Reading a nanobody interface on a helical, charge-studded surface

The target is a DUF982 domain-containing protein from the Rhizobium/Agrobacterium group, and the binder is a nanobody, a single antibody domain that makes contact through its loops (CDRs) and part of its framework. The binding site lies on helices and mixes two kinds of chemistry. Greasy side chains such as Ile46, Leu47, Met49, Met65 and Leu72 offer surfaces that prefer to be buried, while Lys39, Arg43, Arg57 and Arg71 bring positive charge and Glu58, Glu61 and Asp69 bring negative charge. A binder has to cover the greasy parts without leaving charges stranded or facing their own kind. Every structure and every change in binding described here was computed, not measured.

Target sequence: MGRKLTRVYTVLVEGMSSGLAGHDLYRFVTQSCDVFSHKRLCRAAILAMSDPRTTDREALEGVYMIATDQRLRSAH

Starting nanobody sequence: QVQLQESGGGLVQAGGSLRLSCVASGRSISDMANVWFRQAPGKERKFVAAILLENKVYAESVKGRFTISRDNAKNTVHLQMNSLKPEDTAVYYCHSDDPYSDAEYWGKGTQVTVSS

A model of the two together, with the target as the first chain:
């Protein structure tokens, strides 16, 4: 896992551990991580969903879908 | 450049099974994030399943019923759908996301209709 992806993953897990989900978790990552990109957020969400220690996979699905929608809009 | 073509959709009764295939042409998709989405009429596109390297993940609504897999020799991703329910009715799209560039690819979709 690259350094920037690891940073996004760490922030994503921190927000989820704080009980954030959906748009709140998305906003937390975008505001807390200056190296994020929507691609990195999507990849981080997939990796976090695959981790057997993850307890709230539905929160991650929500963030994944928000990030995917933003990528489609940004691809202009 | 990658082109994706889904197949295997159709009409099936509840409790039945379908196997979707997404065949890629151009270059190998084995190092990409390979994802199935679905979109029911009048609804937003939703995540179904993903494979990234050796990691497989599923939406909670399909866990235990659907299995994603990749056949690298055929450059193909599969979605085995068992115990189908009417709420699984949707157009199913495959998506591949290049890890090394901004390139991403979408298929045109295949219809799955589950009757009660």
């Amino acid at each position: 896992m690259g350094r920037k992806l690891t940073r996004v993953y760490t922030v994503l897990v921190e927000g989820m551990s704080s009980g954030l989900a959906g748009h709140d978790l998305y906003r937390f990552v975008t505001q807390s991580c200056d190296v994020f990109s929507h691609k990195r957020l999507c990849r981080a969400a997939i990796l976090a969903m695959s981790d057997p220690r993850t307890t709230d996979r539905e929160a991650l699905e929500g963030v994944y879908m928000i990030a995917t929608d933003q990528r489609l809009r940004s691809a202009h | 450049q990658v082109q994706l073509q889904e197949s295997g959709g159709g009409l099936v009764q509840a409790g039945g099974s379908l196997r979707l295939s997404c065949v890629a042409s151009g270059r190998s998709i084995s190092d990409m994030a390979n994802v199935w989405f679905r979109q029911a009429p009048g609804k937003e596109r939703k995540f179904v399943a993903a494979i990234l390297l050796e990691n497989k993940v599923y939406a909670e609504s399909v866990k235990g019923r659907f299995t994603i897999s990749r056949d690298n020799a055929k450059n193909t991703v599969h979605l085995q759908m068992n115990s189908l329910k009417p709420e699984d009715t949707a157009v199913y799209y495959c998506h591949s996301d290049d890890p090394y560039s901004d390139a991403e690819y979408w298929g045109k979709g295949t219809q799955v209709t589950v009757s009660s």

Residues are numbered sequentially along each chain shown, not by an antibody scheme. In the starting model, the binder's CDR2 lies over target Ile46, Leu47, Met49 and Ser50. Its CDR3 places Asp97 and Glu104 in salt bridges with target Arg71, and holds target Lys39 through backbone hydrogen bonds. Framework residues Phe37 and Phe47 cover target Tyr64. This design is the first reference, and each variant is compared with the reference of its moment.

The first variant has aspartate in place of Leu52, in CDR2. It is expected to be a stronger binder than the starting design, and becomes the reference. Leu52 packs against target Ile46 and Leu47; Asp52 gives up that greasy contact and forms a salt bridge with target Arg43. The likely reason is charge: a negative side chain suits a positive neighbor.

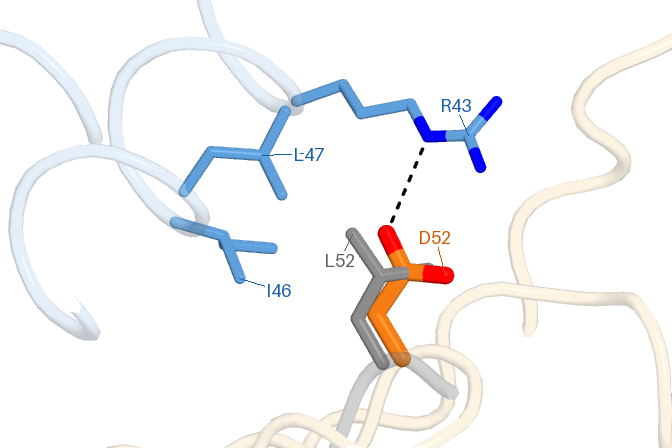
Aspartate (orange) in place of Leu52 (gray), with target residues Arg43, Ile46 and Leu47 in blue. In every panel, a dashed line is a polar contact in that particular model; the text goes by what most predictions agree on, which may be fewer bonds.

The next variant carries two edits: proline in place of Val35, in CDR1, and lysine in place of Glu104, in CDR3. Together they are predicted to bind more weakly, so the reference stays. Pro35 packs on target Tyr64, which Val35 only grazes. Lys104 loses the salt bridge with target Arg71, though its side chain hydrogen-bonds to that residue's backbone and touches Leu72. A positive charge beside Arg71 is a plausible cost, but the edits came together and the blame cannot be divided.

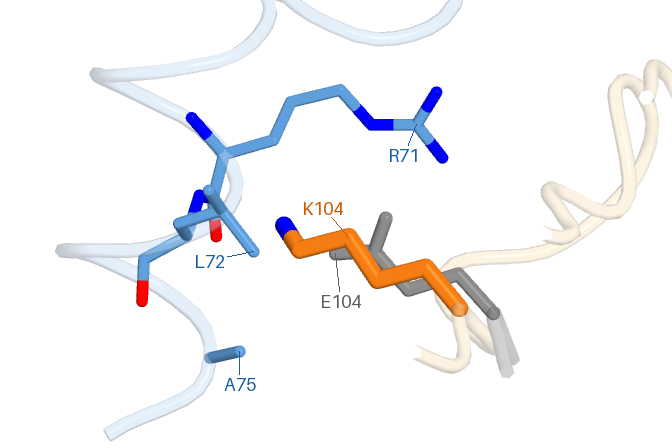
Lysine in place of Glu104, with target residues Arg71, Leu72 and Ala75.

Another variant has phenylalanine in place of Glu104. It outperforms the reference in silico and takes its place. The salt bridge from Glu104 to target Arg71 disappears, and Phe104 instead packs against Arg71, Leu72 and Ala75. The gain probably comes from a large aromatic surface covering greasy parts of the helix; binder Asp97 is still available as a negative partner for Arg71.

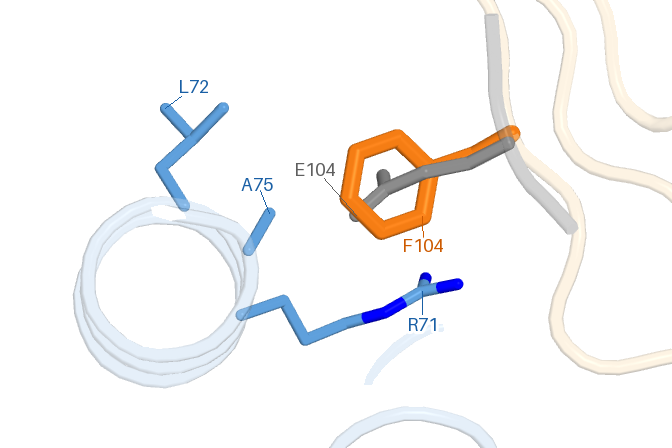
Phenylalanine in place of Glu104, with target residues Arg71, Leu72 and Ala75.

Tryptophan in place of Ser101, also in CDR3, makes the next variant. The calculation disfavors it strongly, and the reference is kept. Ser101 makes a backbone hydrogen bond to target Lys39. With Trp101 the model no longer settles on a reliable placement of the binder, so there are no new contacts to interpret. The sheer size of the side chain may be what this spot cannot absorb.

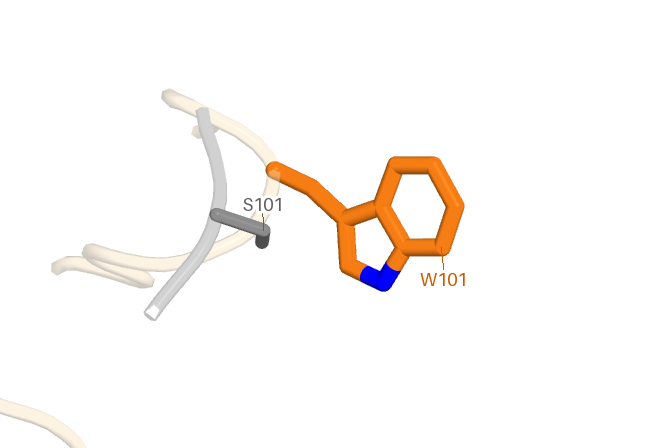
Tryptophan in place of Ser101, with no target residue close enough to be drawn.

Two CDR2 edits come together in the variant that follows: leucine in place of Asp52, which restores the starting residue, and leucine in place of Lys56. The modelled interaction gets stronger, and both edits enter the reference. Asp52 gives up its salt bridge with target Arg43, while Leu52 packs on Arg43, Ile46 and Leu47. Leu56 merely brushes Ser50, where Lys56 had no steady contact. Greasy packing by Leu52 may account for the gain, but Leu56 is not tested alone, so its share is unknown.

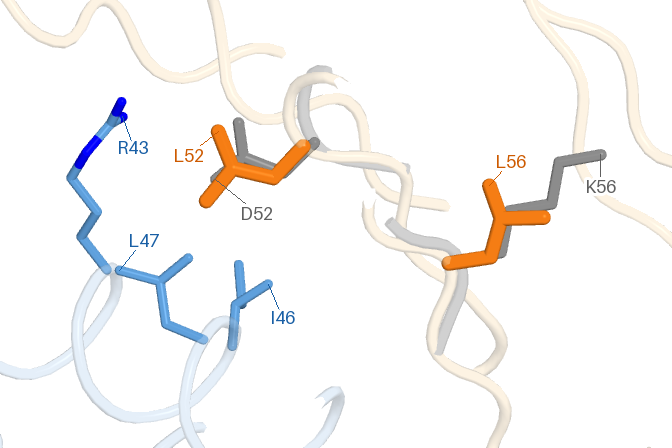
Leucine in place of Asp52 and leucine in place of Lys56, with target residues Arg43, Ile46 and Leu47.

With tryptophan in place of Leu52, the variant is predicted to bind far more weakly, and the reference does not change. Trp52 still packs on the same target residues as Leu52: Arg43, Ile46 and Leu47. What goes missing is the neighboring contact between binder Ala50 and target Ile46. That suggests the larger side chain crowds its surroundings, although so small a change in contacts does not explain so large a drop.

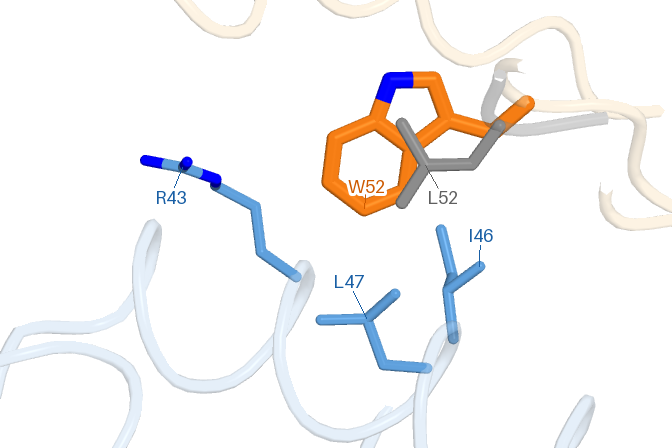
Tryptophan in place of Leu52, with target residues Arg43, Ile46 and Leu47.

A further variant pairs glutamate in place of Asp31, in CDR1, with histidine in place of Phe104. It underperforms the reference in silico and is not carried forward. Glu31 stays at the edge of target Arg43, just as Asp31 does. His104 keeps its packing on Arg71 but loses Leu72. A smaller, more polar ring would be expected to cover a greasy surface less well, though this pair does not show how much each edit contributes.

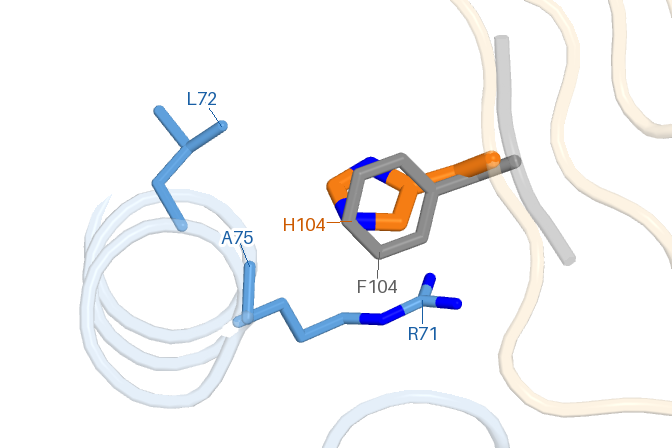
Histidine in place of Phe104, with target residues Arg71, Leu72 and Ala75.

Next come tyrosine in place of Val35 and alanine in place of Leu52, in one variant. The pair is expected to be a much weaker binder, and the reference stands. Val35 lies lightly against target Ile46 and Tyr64, while Leu52 packs on Arg43, Ile46 and Leu47. With both edits the model finds no dependable arrangement of the two partners. Losing the bulk of Leu52 is one possible cause, but the added bulk at position 35 is another.

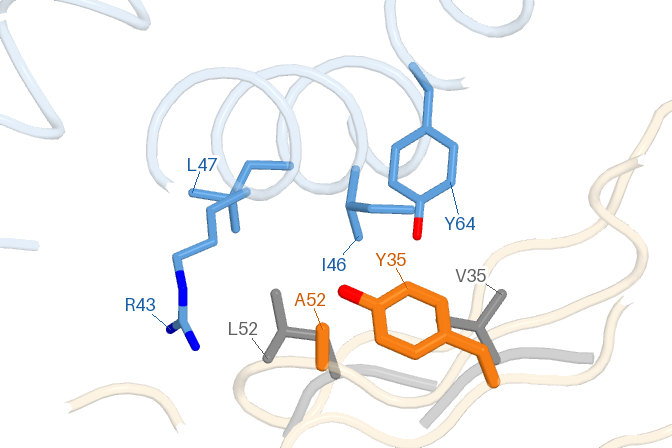
Alanine in place of Leu52 and tyrosine in place of Val35, with target residues Arg43, Ile46, Leu47 and Tyr64.

Tryptophan in place of Pro99, in CDR3, gives a variant whose modelled interaction gets much weaker; the reference remains. Pro99 packs on target Arg43 and makes a backbone hydrogen bond to Lys39. Trp99 reaches Leu5 and Arg43, and its backbone hydrogen bond moves to Arg43. Elsewhere, binder Ala50 loses Ile46, Leu52 loses Arg43 and Asn55 loses its hydrogen bond to Ser50. The bulky ring seems to shift the binder, costing CDR2 more than the new contacts return.

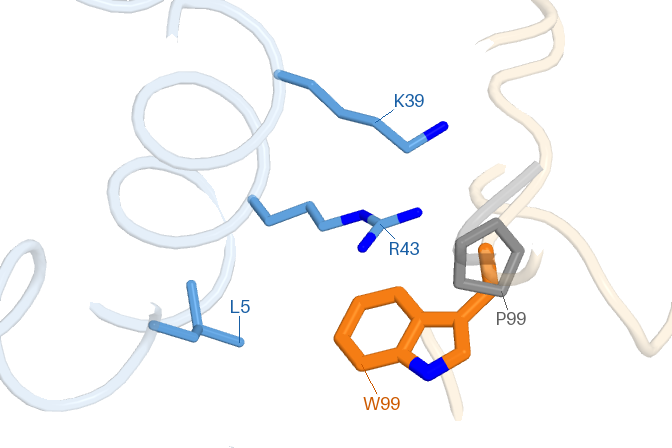
Tryptophan in place of Pro99, with target residues Leu5, Lys39 and Arg43.

Histidine in place of Phe104 now appears as the only edit. The variant is predicted to bind more weakly, and Phe104 stays in the reference. His104 again packs on target Arg71 without Leu72, while framework Phe47 picks up Met65. This isolates the edit: histidine at 104 is enough to weaken the modelled binding without any change at position 31. Its more polar ring remains the simplest explanation.

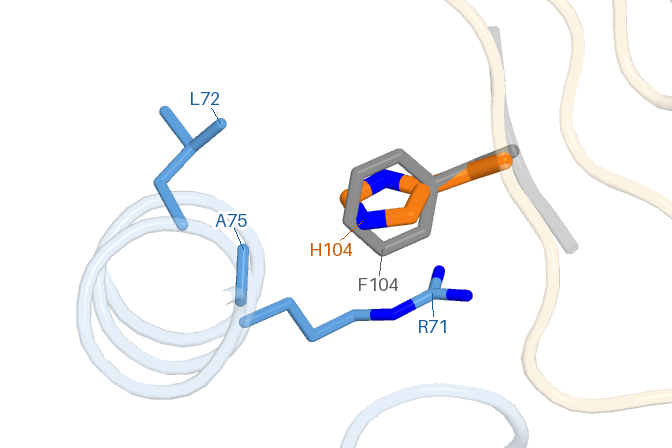
Histidine in place of Phe104 as a single edit, with target residues Arg71, Leu72 and Ala75.

In another variant, lysine stands in place of Ala59, at the end of CDR2. It is strongly disfavored by the calculation, so the reference is unchanged. Ala59 only skims target Glu61, whereas Lys59 forms a salt bridge with it. On charge alone this should help, and the contacts do not show why it fails. The lesson is that an added salt bridge does not guarantee a better predicted binder.

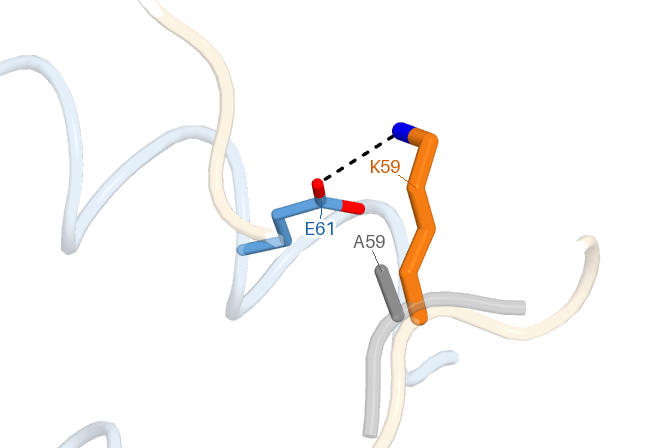
Lysine in place of Ala59, with target residue Glu61.

Tryptophan in place of Tyr58, in CDR2, yields a variant that performs about as well as the reference in silico, and it is not carried forward. Tyr58 makes a backbone hydrogen bond to target Arg57. Trp58 lacks that bond and lightly touches Glu61. One large aromatic residue replaces another here, which may be why so little changes.

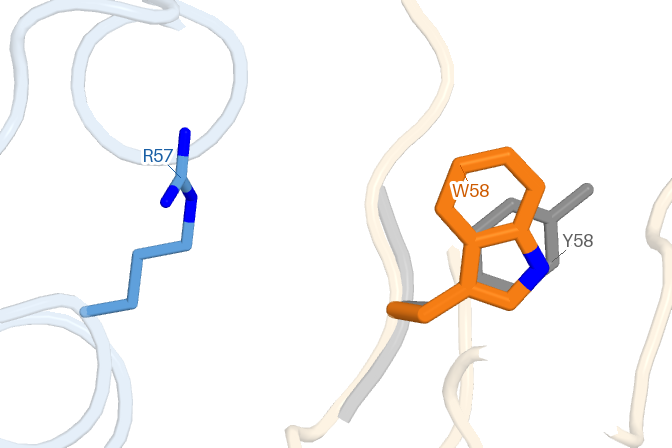
Tryptophan in place of Tyr58, with target residue Arg57.

The variant with glycine in place of Ser101 is expected to be a far weaker binder, and the reference keeps its serine. Gly101 retains the backbone hydrogen bond to target Lys39, so that contact cannot explain the result. Binder Asn55 does lose its hydrogen bond to Ser50. Glycine has no side chain and is unusually flexible, so a less well-held loop is a possible cause, though the contacts do not prove it.

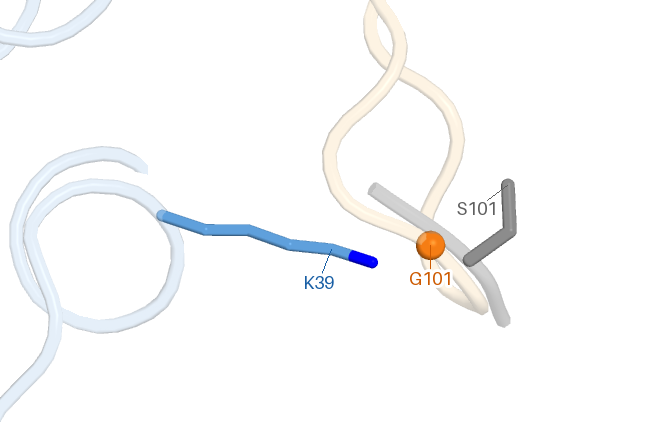
Glycine in place of Ser101, with target residue Lys39.

Alanine in place of Leu52 returns, this time alone. The calculation disfavors the variant, and the reference holds. Where Leu52 packs on target Arg43, Ile46 and Leu47, Ala52 barely reaches Ile46. Nearby, Ala50 loses Ile46, Asn55 loses its hydrogen bond to Ser50, and Pro99 loses its backbone bond to Lys39, although Asp97 gains a salt bridge with Lys39. Too little greasy surface is the likely fault. The drop is smaller than when tyrosine at 35 came along, which hints that the tyrosine adds harm of its own.

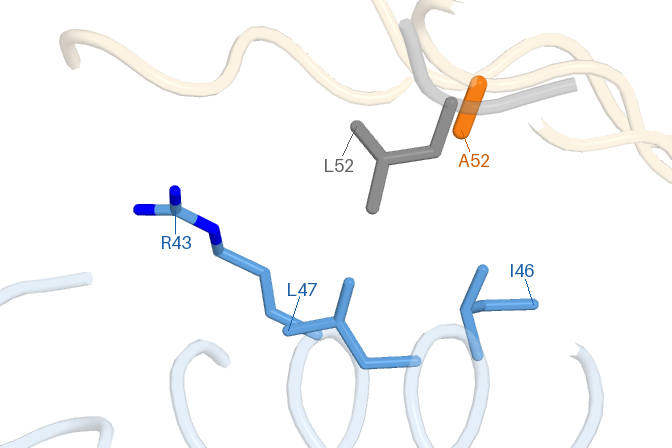
Alanine in place of Leu52 as a single edit, with target residues Arg43, Ile46 and Leu47.

Threonine in place of Ser101 makes a variant with essentially unchanged predicted binding, and the reference stays as it is. Thr101 keeps the backbone hydrogen bond to target Lys39 that Ser101 makes. Threonine is only slightly larger than serine and also carries a hydroxyl, so near equivalence is reasonable.

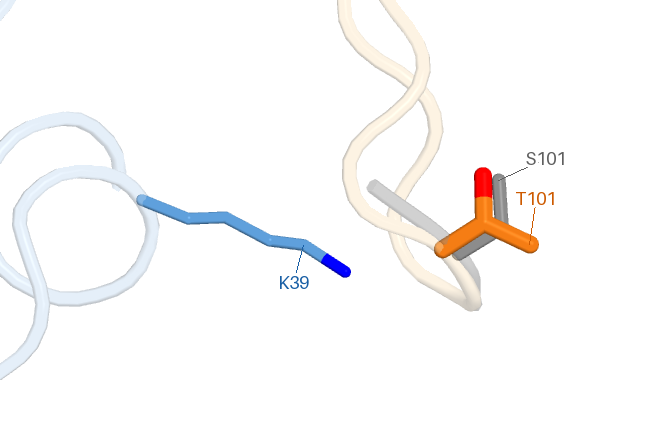
Threonine in place of Ser101, with target residue Lys39.

Alanine in place of Val57, in CDR2, produces a variant that is favored by the calculation and becomes the reference. Val57 packs on target Ile46, Met49 and Ser50; Ala57 keeps Met49 and Ser50. Around it, Phe47 exchanges Glu61 for Met65, Glu60 packs on Glu58, and Asn55 trades its contacts with Ser50 for packing on Leu47. The smaller side chain may let its neighbors settle differently, though the mixture of gains and losses does not prove it.

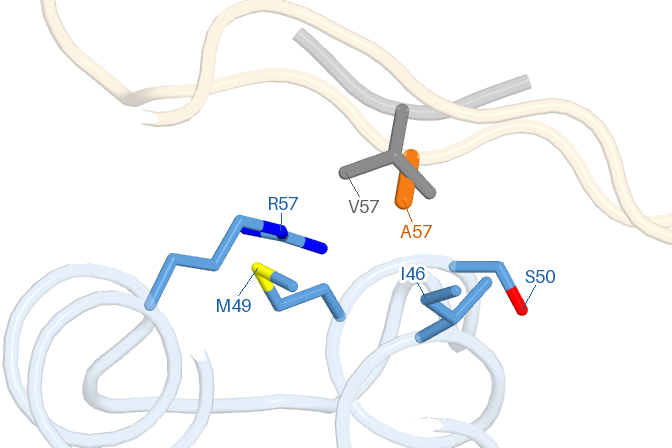
Alanine in place of Val57, with target residues Ile46, Met49, Ser50 and Arg57.

Aspartate in place of Asn55 and proline in place of Leu56 form the next CDR2 variant. It is predicted to bind more weakly, and neither edit is kept. Asn55 packs on target Leu47, while Asp55 only grazes Ser50. Position 56 touches Ser50 lightly either way. Placing a full charge where there was packing on a greasy residue could be unfavorable, but the proline may matter too, and the two are not separated.

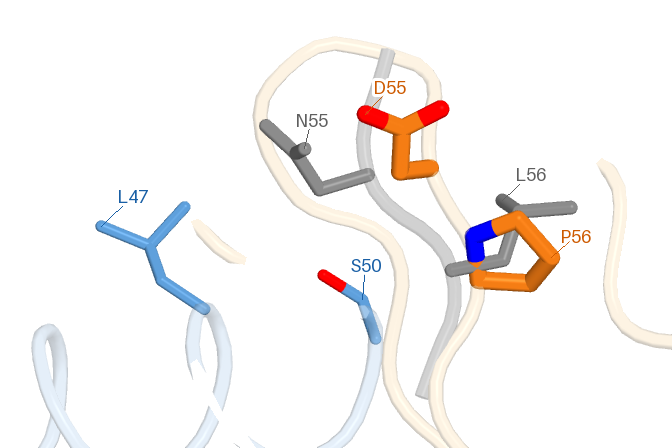
Aspartate in place of Asn55 and proline in place of Leu56, with target residues Leu47 and Ser50.

Arginine in place of Leu52 gives a variant with a much weaker modelled interaction, and leucine stays in the reference. The packing of Leu52 on target Arg43, Ile46 and Leu47 is lost, and Arg52 sits close to Arg43 instead. Two positive charges repel, which is a likely reason for the drop.

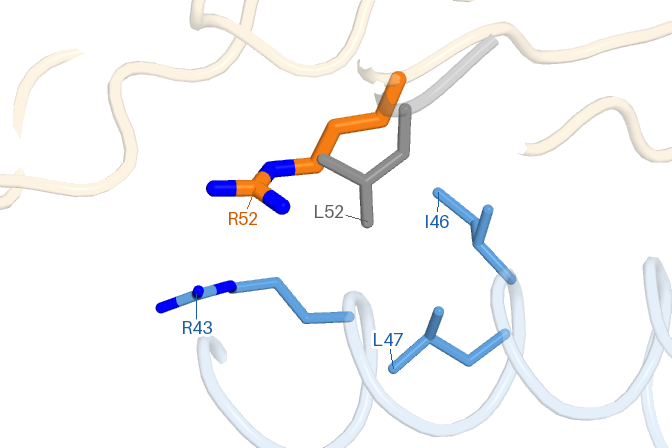
Arginine in place of Leu52, with target residues Arg43, Ile46 and Leu47.

Phenylalanine in place of Tyr100, in CDR3, leaves the variant level with the reference in silico, and the reference is retained. Both side chains barely meet target Lys39. Elsewhere, framework Arg45 gains a salt bridge with Asp69, with no visible benefit to the prediction. The hydroxyl that separates tyrosine from phenylalanine appears to matter little here.

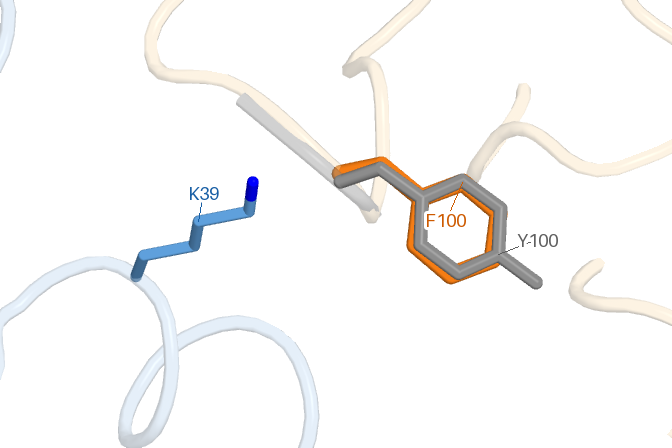
Phenylalanine in place of Tyr100, with target residue Lys39.

The best design overall is therefore the reference set by alanine at 57. It differs from the start by leucine in place of Lys56, alanine in place of Val57 and phenylalanine in place of Glu104; position 52 is leucine again. It is predicted to bind far more tightly than the starting design.

Final nanobody sequence: QVQLQESGGGLVQAGGSLRLSCVASGRSISDMANVWFRQAPGKERKFVAAILLENLAYAESVKGRFTISRDNAKNTVHLQMNSLKPEDTAVYYCHSDDPYSDAFYWGKGTQVTVSS

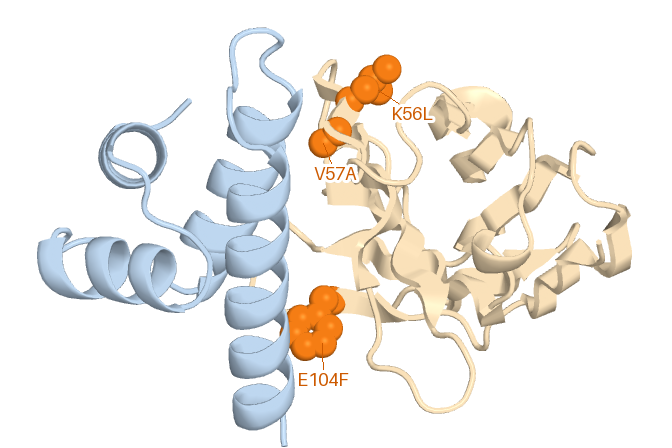
The whole final complex, with the target in pale blue, the binder in pale orange, and the side chains that differ from the start as orange spheres.

What this target wants, as far as the predictions show, is greasy cover fitted closely between its charges. At binder position 52, they favor a medium-sized aliphatic side chain over Ile46, Leu47 and Arg43. Alanine is too small, tryptophan does badly, and arginine meets a like charge. Aspartate did beat leucine in the starting design, so a negative charge can also work there; leucine came back only alongside the edit at 56, and that comparison stays open. At position 104, phenylalanine is favored over glutamate and histidine for covering Arg71, Leu72 and Ala75. Lysine also did poorly there, but only in company with proline at 35.

Position 57 favors alanine over valine. Position 101 accepts serine or threonine, but not glycine or tryptophan, and its backbone bond to Lys39 is not sufficient by itself. Pro99 is best not exchanged for tryptophan, nor Ala59 for lysine, even though that lysine gains a salt bridge. Positions 58 and 100 tolerate a swap between aromatic residues. Positions 31, 35, 55 and 56 changed only alongside other edits, so advice about them stays tentative. The predictions favor filling the greasy surface with side chains of the right size, avoiding positive charge beside Arg43, and judging a new contact by what its neighbors lose.